# Fitting a nanobody to a helix-and-loop patch on dihydroneopterin aldolase

A glycine in a surface loop, with no side chain to shield its backbone, was the most distinctive residue of this site, which also spanned neighbouring helices. The target was 7,8-dihydroneopterin aldolase from a Dehalococcoidia bacterium, and the binder was a nanobody of 113 residues. The structures and binding effects below were computed predictions, not measurements.

Target sequence: MNPSDKIVLEGMQFYGYHGVHAEERVLGQSFIVDIEIVLDLRPAGLSDDIGDTLSYSVVYAIVKGEVEGPSKSLLESLAEGIAQKVISNDIVVSTTVRVRKANPPIKGAVVSTVGIEIYRTKNCDY

Starting nanobody: QVQLQESGGGLVQPGGSLRLSCAASGTTSDVYGWGWYRQAPGKERELVASIEDEDYIYYAESVEGRFTISRDNVKNTLYLQMNSLKPEDTAMYYCRDFLYRSWGQGTQVTVSS

Modelled complex:
């Protein structure tokens, strides 16, 4: 197991309708997704074969599909959906998924973003 | 998970053409990228061509200009049009999904006089 190798996609931005507030579900907003995916990158590095890694274009498509798909009340649910698809790849060891709202509807708050970050591993031994 | 089934192999003379198909079943929304591999006797499996959701397409140098990969997202089917076939193209051809990394059963292509 080689836990330090990873695929990284940062700052992916999509428009979606997730949230508990009516404004969020009707008007929508931009969501920012970051993902790190731990897997052994040596096989693909030696073979130059895309089938020996997880293509970052495939990862992007997964994230896009989840954020632009059916709305969720909670960012945790959105992030879970992304993580579960990524971890289903048999060479993936773990993933870290961060989802942020660019314009959070917190009354009176002065914040740049709010969000959540989850970590999921192939083994479900928590 | 996704199940993959190849078809379209056969015996063809040099210079001929074949079209391979790979039908995906299971979860229709989950085929984000996939491709064709081949394995000749005594050789390792090699990637021949691949295609992803944004039409990013790869061809091995040995087949570029002769083979064309395509997909039909309505039928959830991957195709490989093989033209100007050579004896060196003789192999078992396999379809592979890149998210779940599933393999099909393979379809034999034989190019001989």
């Amino acid at each position: 197991m080689n836990p330090s190798d990873k695929i990284v996609l940062e700052g992916m931005q999509f428009y979606g309708y997730h949230g508990v507030h009516a404004e969020e579900r009707v008007l929508g907003q931009s969501f920012i997704v970051d993902i790190e995916i731990v897997l052994d990158l040596r096989p693909a590095g030696l073979s130059d074969d895309i089938g020996d890694t997880l293509s970052y274009s495939v990862v992007y498509a997964i994230v896009k599909g989840e954020v632009e798909g059916p709305s969720k009340s909670l960012l945790e649910s959105l992030a879970e959906g992304i993580a579960q698809k990524v971890i289903s790849n048999d060479i993936v060891v773990s993933t870290t998924v961060r989802v942020r709202k660019a314009n959070p509807p917190i009354k009176g708050a002065v914040v740049s973003t709010v969000g959540i970050e989850i970590y999921r591993t192939k083994n479900c031994d928590y | 998970q996704v199940q993959l089934q190849e078809s379209g192999g056969g015996l063809v003379q040099p210079g001929g053409s074949l079209r391979l198909s790979c039908a995906a079943s299971g979860t229709t929304s989950d085929v984000y990228g996939w491709g064709w591999y081949r394995q000749a006797p005594g050789k390792e499996r090699e990637l021949v061509a691949s295609i992803e959701d944004e039409d990013y397409i790869y061809y091995a140098e040995s087949v570029e200009g002769r083979f064309t990969i395509s997909r039909d997202n309505v039928k959830n089917t991957l195709y490989l049009q093989m033209n100007s076939l050579k004896p060196e193209d003789t192999a078992m051809y396999y379809c592979r999904d890149f998210l779940y990394r599933s393999w099909g059963q393979g379809t034999q292509v034989t190019v001989s006089s």

Numbering runs sequentially along each chain and follows no antibody scheme. All replacements were in the nanobody, and each mutant was compared with the template, meaning the best design up to that point.

## 1. p.Asp30Ile and p.Glu52Met

Asp30 in CDR1 formed a salt bridge with target Lys85, and Glu52 in CDR2 hydrogen-bonded to target Ser55 and Ser57. Replacing both was predicted to improve binding, and this mutant became the template.

Ile30 had no steady contact, while Met52 packed against target Ile50 and Ser57. Nanobody Leu99 gained contact with target Val58, although nanobody Phe98 lost its backbone hydrogen bond to target Asn89. The new nonpolar packing may have outweighed the lost polar bonds, but neither replacement was tested alone.

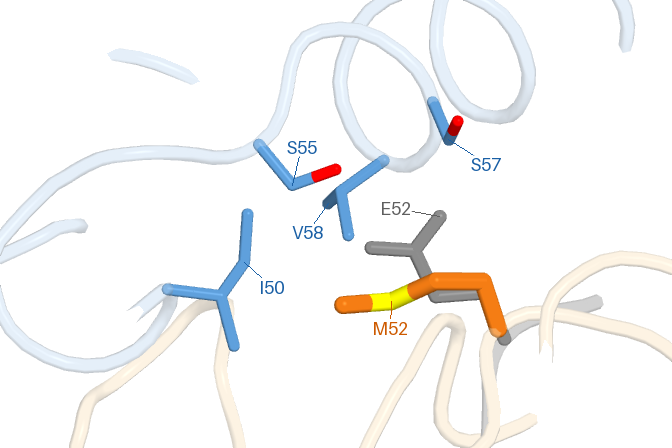
The p.Glu52Met site near target Ile50, Ser55 and Ser57, with the old side chain gray, the new one orange and target residues blue. In every panel, a dashed line is a polar contact in that particular model; only those that persist from model to model count as bonds in the text.

## 2. p.Arg101Tyr

Arg101 in CDR3 hydrogen-bonded to the backbone of target Gly51, lay against Asn89, Asp90 and Ile91, and formed a salt bridge with Asp90. Tyrosine here was predicted to impair binding severely.

The mutant had no reliable docked arrangement. Arginine's long, positively charged side chain could serve both target loops at once, which a neutral ring probably could not.

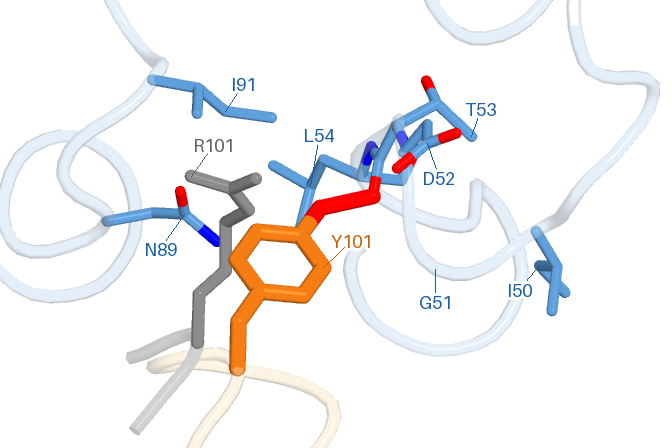
The p.Arg101Tyr site with target Gly51, Asn89 and Ile91.

## 3. p.Gly33Ala

Gly33 in CDR1 only grazed target Val58. Adding a methyl group was expected to hurt badly.

No convincing complex emerged, and so faint a contact did not explain why. There may have been no room for a side chain, or the backbone may have needed glycine's flexibility.

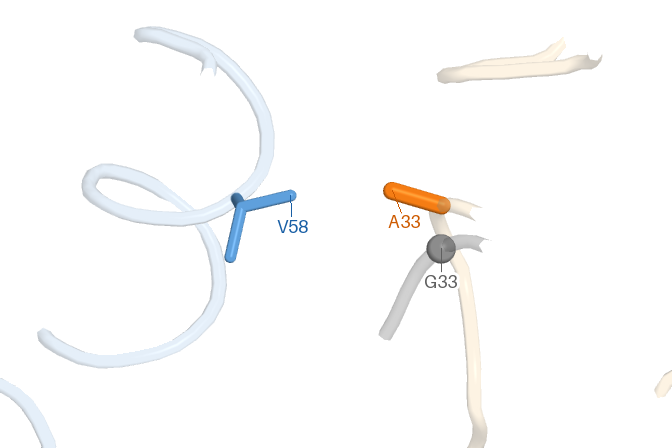
The p.Gly33Ala site beside target Val58.

## 4. p.Thr28Asp and p.Asp53Met

Neither Thr28 in CDR1 nor Asp53 in CDR2 touched the target consistently. The double replacement was predicted to stabilize the complex and was carried forward.

Asp28 formed a salt bridge with target Lys85, which had lost its acidic partner in the first mutant. Met53 rested on target Ala61, a small helical residue suited to a nonpolar neighbour. Either contact, or both, could have supplied the gain.

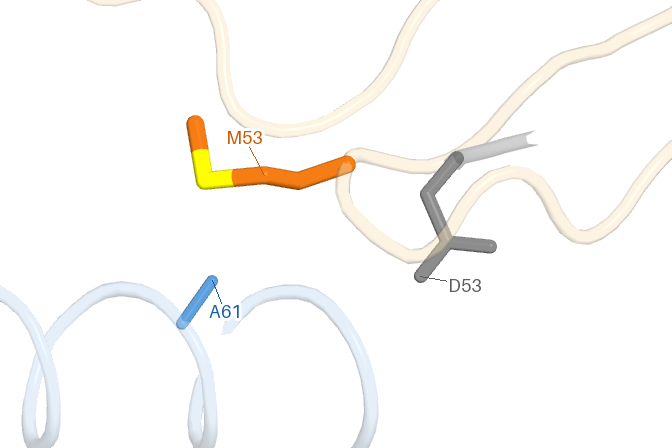
The p.Asp53Met site next to target Ala61.

## 5. p.Arg96Gln

Arg96 in CDR3 hydrogen-bonded to the backbone of target Gly51. Glutamine was predicted to impair binding, so the template kept its arginine.

Gln96 hardly reached Gly51, and nanobody Phe98 also lost its packing there. Glutamine can donate hydrogen bonds, but it was probably too short to make this one.

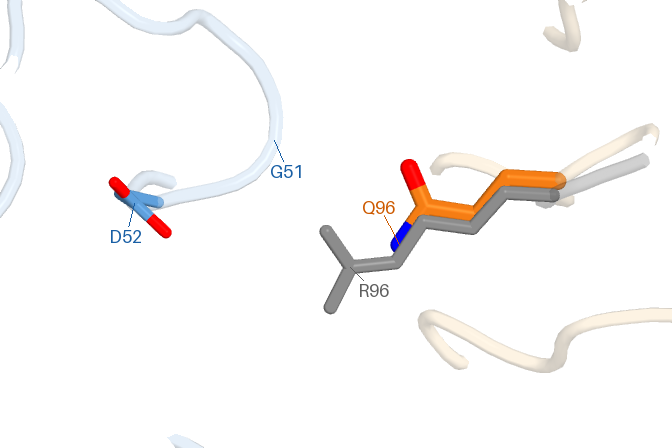
The p.Arg96Gln site with target Gly51 and Asp52.

## 6. p.Tyr100Thr and p.Arg101His

In CDR3, Tyr100 lay on target Ser88, while Arg101 engaged target Gly51, Asp90 and Ile91. Together, these replacements were predicted to be very damaging.

The nanobody could not be placed with confidence. Histidine is shorter than arginine and mostly neutral, so losing the Asp90 salt bridge was a plausible cause, in line with mutant 2. The share of Thr100 remained unknown.

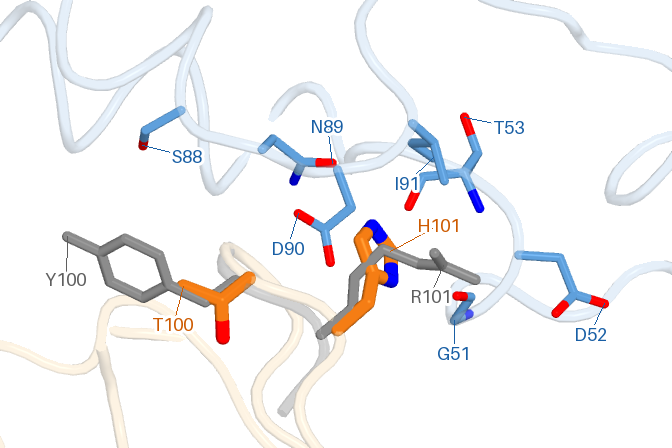
The p.Tyr100Thr and p.Arg101His sites with target Gly51, Ser88, Asp90 and Ile91.

## 7. p.Arg96Asp

This replacement reversed the charge of Arg96, the hydrogen-bond donor to the backbone of target Gly51. It was predicted to destabilize the complex greatly.

Unlike glutamine, aspartate left no credible binding mode. It could not donate the bond, and it probably faced repulsion from a target loop already carrying Asp49 and Asp52.

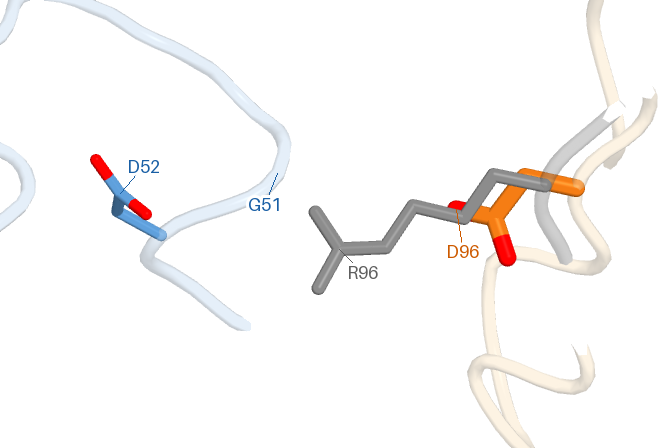
The p.Arg96Asp site with target Gly51 and Asp52.

## 8. p.Phe98Asn

The ring of Phe98 in CDR3 covered target Ile50 and Gly51. Asparagine was expected to hurt and was not kept.

Asn98 nevertheless hydrogen-bonded to the backbones of target Ile50, Thr53 and Ser55, touched Leu54 and Val58, and bonded to Asn89 through its own backbone. Elsewhere, nanobody Leu47 gained packing on target Asp49 as Tyr37 lost it, Met52 shifted from target Ser57 to Ser55, and Leu99 left target Val58. Buried polar groups must give up their bonds to water, so the new bonds may not have repaid the loss of the ring.

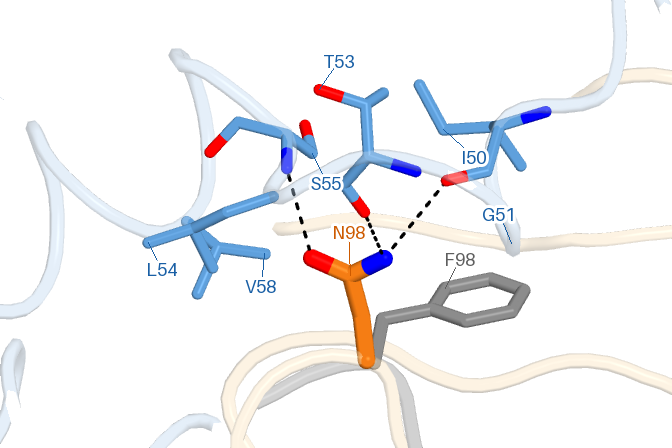
The p.Phe98Asn site with target Ile50, Gly51, Thr53 and Ser55.

## 9. p.Asp28Gly and p.Tyr32Asp

Both CDR1 residues engaged target Lys85, Asp28 by a salt bridge and Tyr32 by a hydrogen bond. Tyr32 also covered target Val58, Ala61 and Ile62. The pair was predicted to impair binding heavily.

No dependable placement was found. Removing the salt bridge and setting a charge against a nonpolar helix face were both likely liabilities, and their effects could not be separated.

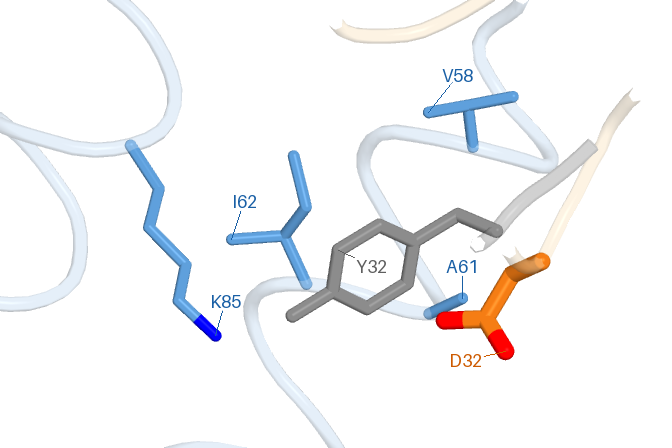
The p.Tyr32Asp site with target Val58, Ala61, Ile62 and Lys85.

## 10. p.Tyr32Phe and p.Leu99Phe

Tyr32 lay on the target helix and bonded to Lys85. Leu99 in CDR3 packed against target Val58 and Ile62, with its backbone bonded to Asn89. Phenylalanine at both positions was expected to hurt a great deal.

The predicted docking became unreliable. Phe32 lacked the hydroxyl for the lysine, and Phe99 may have been too bulky for the space leucine filled; either could have been responsible.

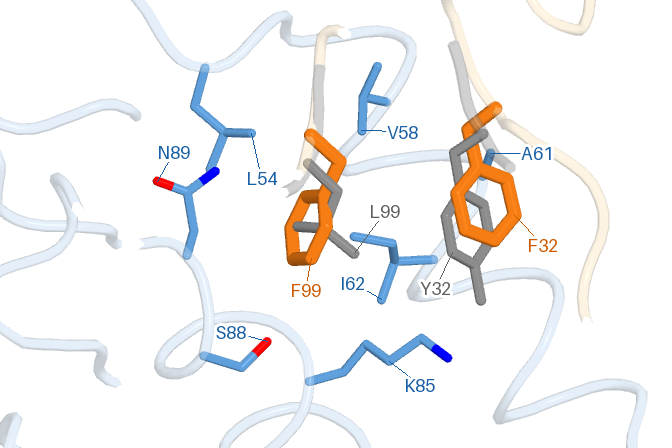
The p.Tyr32Phe and p.Leu99Phe sites with target Val58, Ile62, Lys85 and Asn89.

## 11. p.Tyr32Leu and p.Leu99Ile

Tyr32 and Leu99, which shared target Val58 and Ile62, were both given different aliphatic side chains. The prediction was a strongly destabilized complex.

There was no trustworthy interface to inspect. Both positions stayed hydrophobic, which suggested that shape or the tyrosine's bond to target Lys85 mattered too.

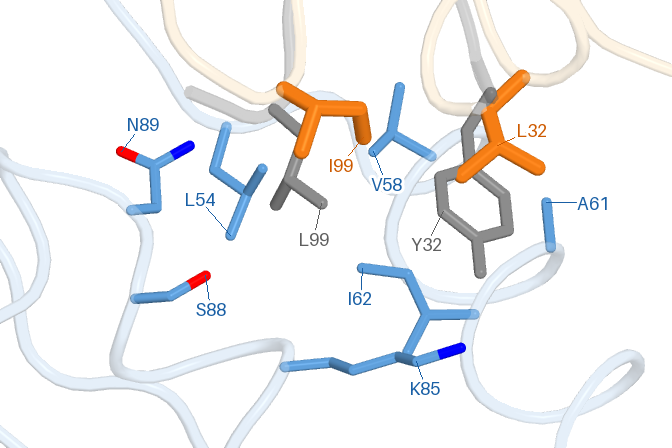
The p.Tyr32Leu and p.Leu99Ile sites with target Val58, Ala61, Ile62 and Lys85.

## 12. p.Met52Thr and p.Arg101Tyr

Met52 packed against target Ile50 and Ser57, and Arg101 linked target Gly51 with Asp90 and Ile91. This combination was predicted to be highly damaging.

The binding mode was again uncertain. Tyr101 alone had done the same to an earlier template, so little could be learned about Thr52 beyond its failure to compensate.

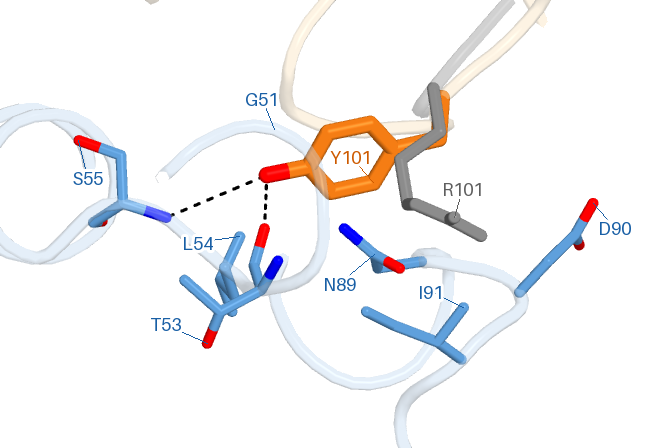
The p.Arg101Tyr site with target Gly51, Asn89, Asp90 and Ile91.

## 13. p.Leu99Ile

Here Leu99, which touched target Val58, Ile62 and Asn89, was exchanged for its isomer with no other change. Binding was predicted to be sharply impaired.

No well-defined complex remained. Isoleucine branches closer to the backbone, which may have spoiled the side-chain fit or disturbed the backbone bond to Asn89. This replacement alone could have accounted for mutant 11.

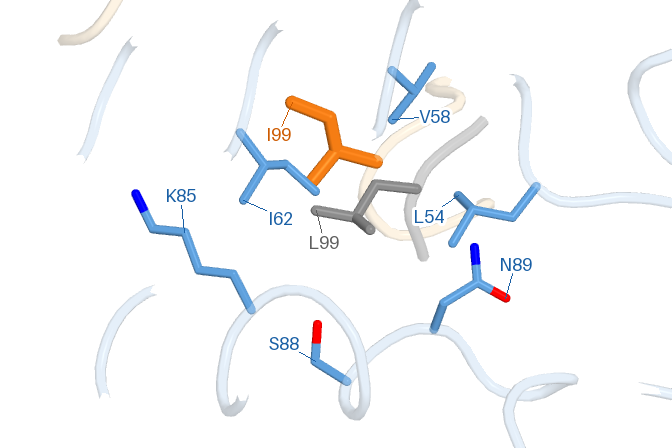
The p.Leu99Ile site with target Val58, Ile62 and Asn89.

## 14. p.Phe98Val and p.Leu99Ile

Phe98 covered target Ile50 and Gly51, and its neighbour Leu99 met target Val58 and Ile62. Beta-branched residues at both positions were expected to hurt severely.

The mutant found no convincing position on the target. Since Ile99 was enough to cause that, the effect of Val98 stayed hidden.

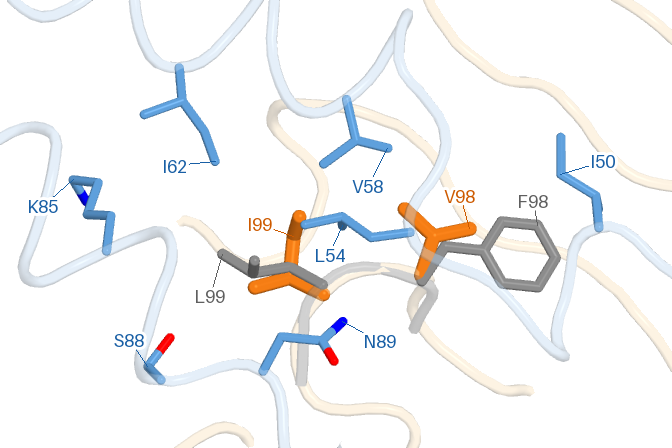
The p.Phe98Val and p.Leu99Ile mutant laid onto the template's pose, with target Ile50, Val58 and Ile62.

## 15. p.Met52Leu and p.Met53Ile

In CDR2, Met52 touched target Ile50 and Ser57, and Met53 touched target Ala61. The two replacements were predicted to destabilize the complex, and both methionines stayed.

Leu52 kept Ile50 but lost Ser57, while Ile53 still met Ala61. Nanobody Leu47 gained contact with target Asp49, and Leu99 lost target Val58. Flexible, unbranched methionine perhaps followed this surface better at one or both positions.

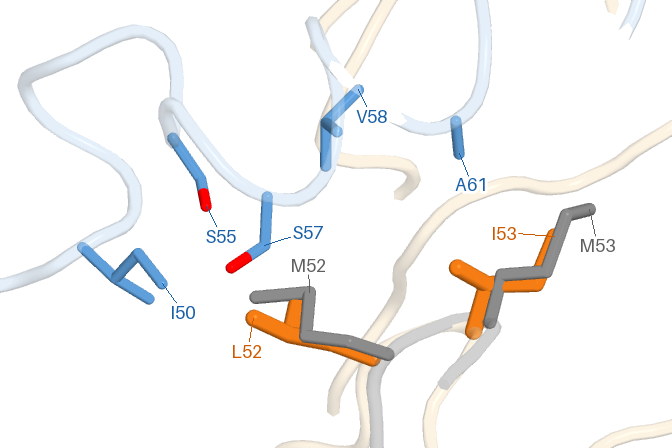
The p.Met52Leu and p.Met53Ile sites with target Ile50, Ser57 and Ala61.

## 16. p.Tyr32Thr and p.Phe98Thr

Tyr32 lay across target Val58, Ala61, Ile62 and Lys85, and Phe98 across target Ile50 and Gly51. Threonine at both was predicted to be severely damaging.

Docking could not be resolved with confidence. Small polar side chains probably left too much nonpolar surface uncovered, though the cost could not be divided between them.

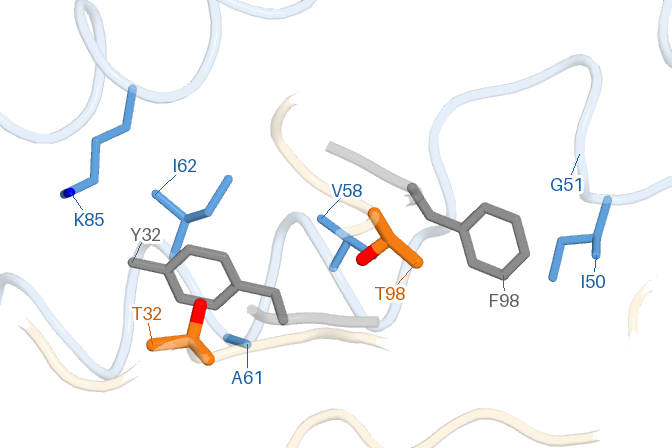
The p.Tyr32Thr and p.Phe98Thr sites with target Ile50, Val58, Ala61 and Ile62.

## 17. p.Glu54Gln

Glu54 in CDR2 only brushed target Tyr60 and Lys64. Its amide counterpart was predicted to be advantageous, giving a new template.

Gln54 hydrogen-bonded to the backbone of target Ser57 and packed against Ser57 and Tyr60. An amide can donate to a backbone carbonyl where a carboxylate cannot, and it is easier to bury, which likely explained the gain.

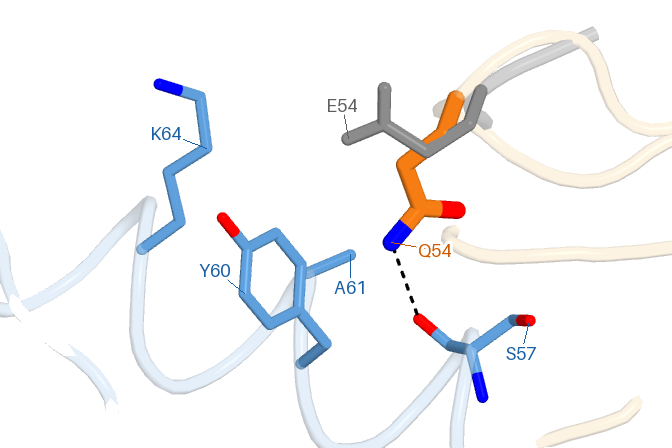
The p.Glu54Gln site with target Ser57, Tyr60 and Lys64.

## 18. p.Asp28Ser and p.Tyr32Trp

Asp28 held the salt bridge to target Lys85, while Tyr32 bonded to that lysine and packed against it, Val58, Ala61 and Ile62. Replacing both was predicted to impair binding greatly.

Ser28 made no lasting contact, Trp32 retained only target Ala61, and nanobody Gln54 lost its bond to target Ser57. Lys85 thus lost its partners, and the larger ring apparently fitted the helix poorly. Either replacement might have dominated.

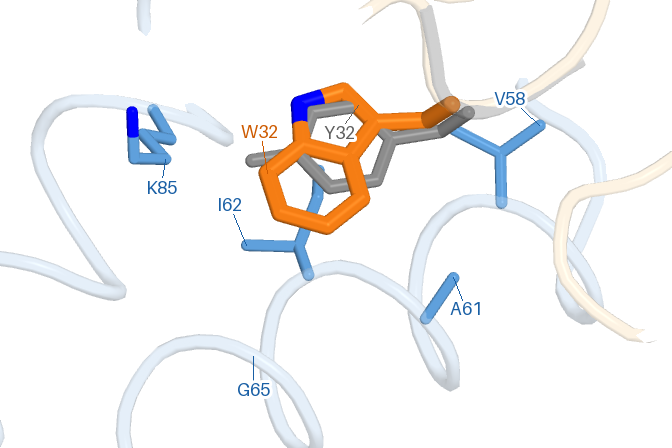
The p.Tyr32Trp site with target Val58, Ala61, Ile62 and Lys85.

## What this target wants from a binder

The best design was mutant 17, carrying p.Thr28Asp, p.Asp30Ile, p.Glu52Met, p.Asp53Met and p.Glu54Gln. It was predicted to bind far better than the starting nanobody, with moderate confidence in the modelled interface.

Final nanobody: QVQLQESGGGLVQPGGSLRLSCAASGTDSIVYGWGWYRQAPGKERELVASIMMQDYIYYAESVEGRFTISRDNVKNTLYLQMNSLKPEDTAMYYCRDFLYRSWGQGTQVTVSS

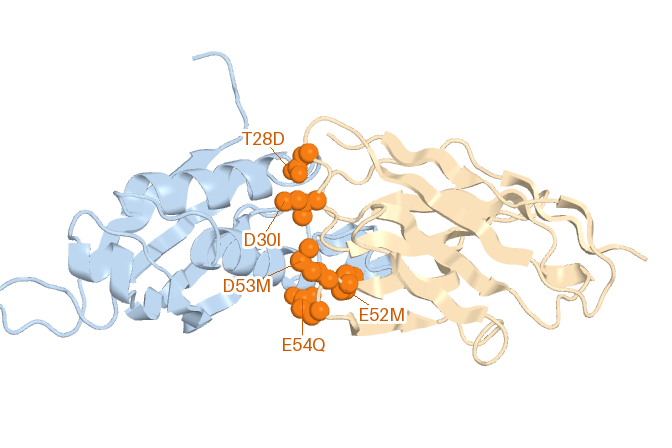
The final complex, with the target pale blue, the nanobody pale orange and the side chains that differ from the start as orange spheres.

In CDR3, the predictions favored long, positively charged donors: Arg96 for the backbone of target Gly51, and Arg101 for that backbone and target Asp90. They also favored a ring at 98 over target Ile50 and Gly51, and leucine at 99 against target Ile62. Nanobody Tyr100 on target Ser88 and framework Tyr37 on target Asp49 added contacts whose individual worth was untested.

In CDR1, the favored arrangement was glycine at 33, an acid at 28 for target Lys85, and tyrosine at 32 to cover the nonpolar helix face while bonding to the same lysine. Positions 28 and 32 were only ever changed alongside another residue, so those preferences were less certain. CDR2, where an acidic run gave way to neutral residues, did best with methionines at 52 and 53 and an amide at 54.

The predictions argued against shortening either arginine, putting an acid at 96, adding even a methyl at 33, beta-branching at 99, or trading the ring at 98 for extra hydrogen bonds.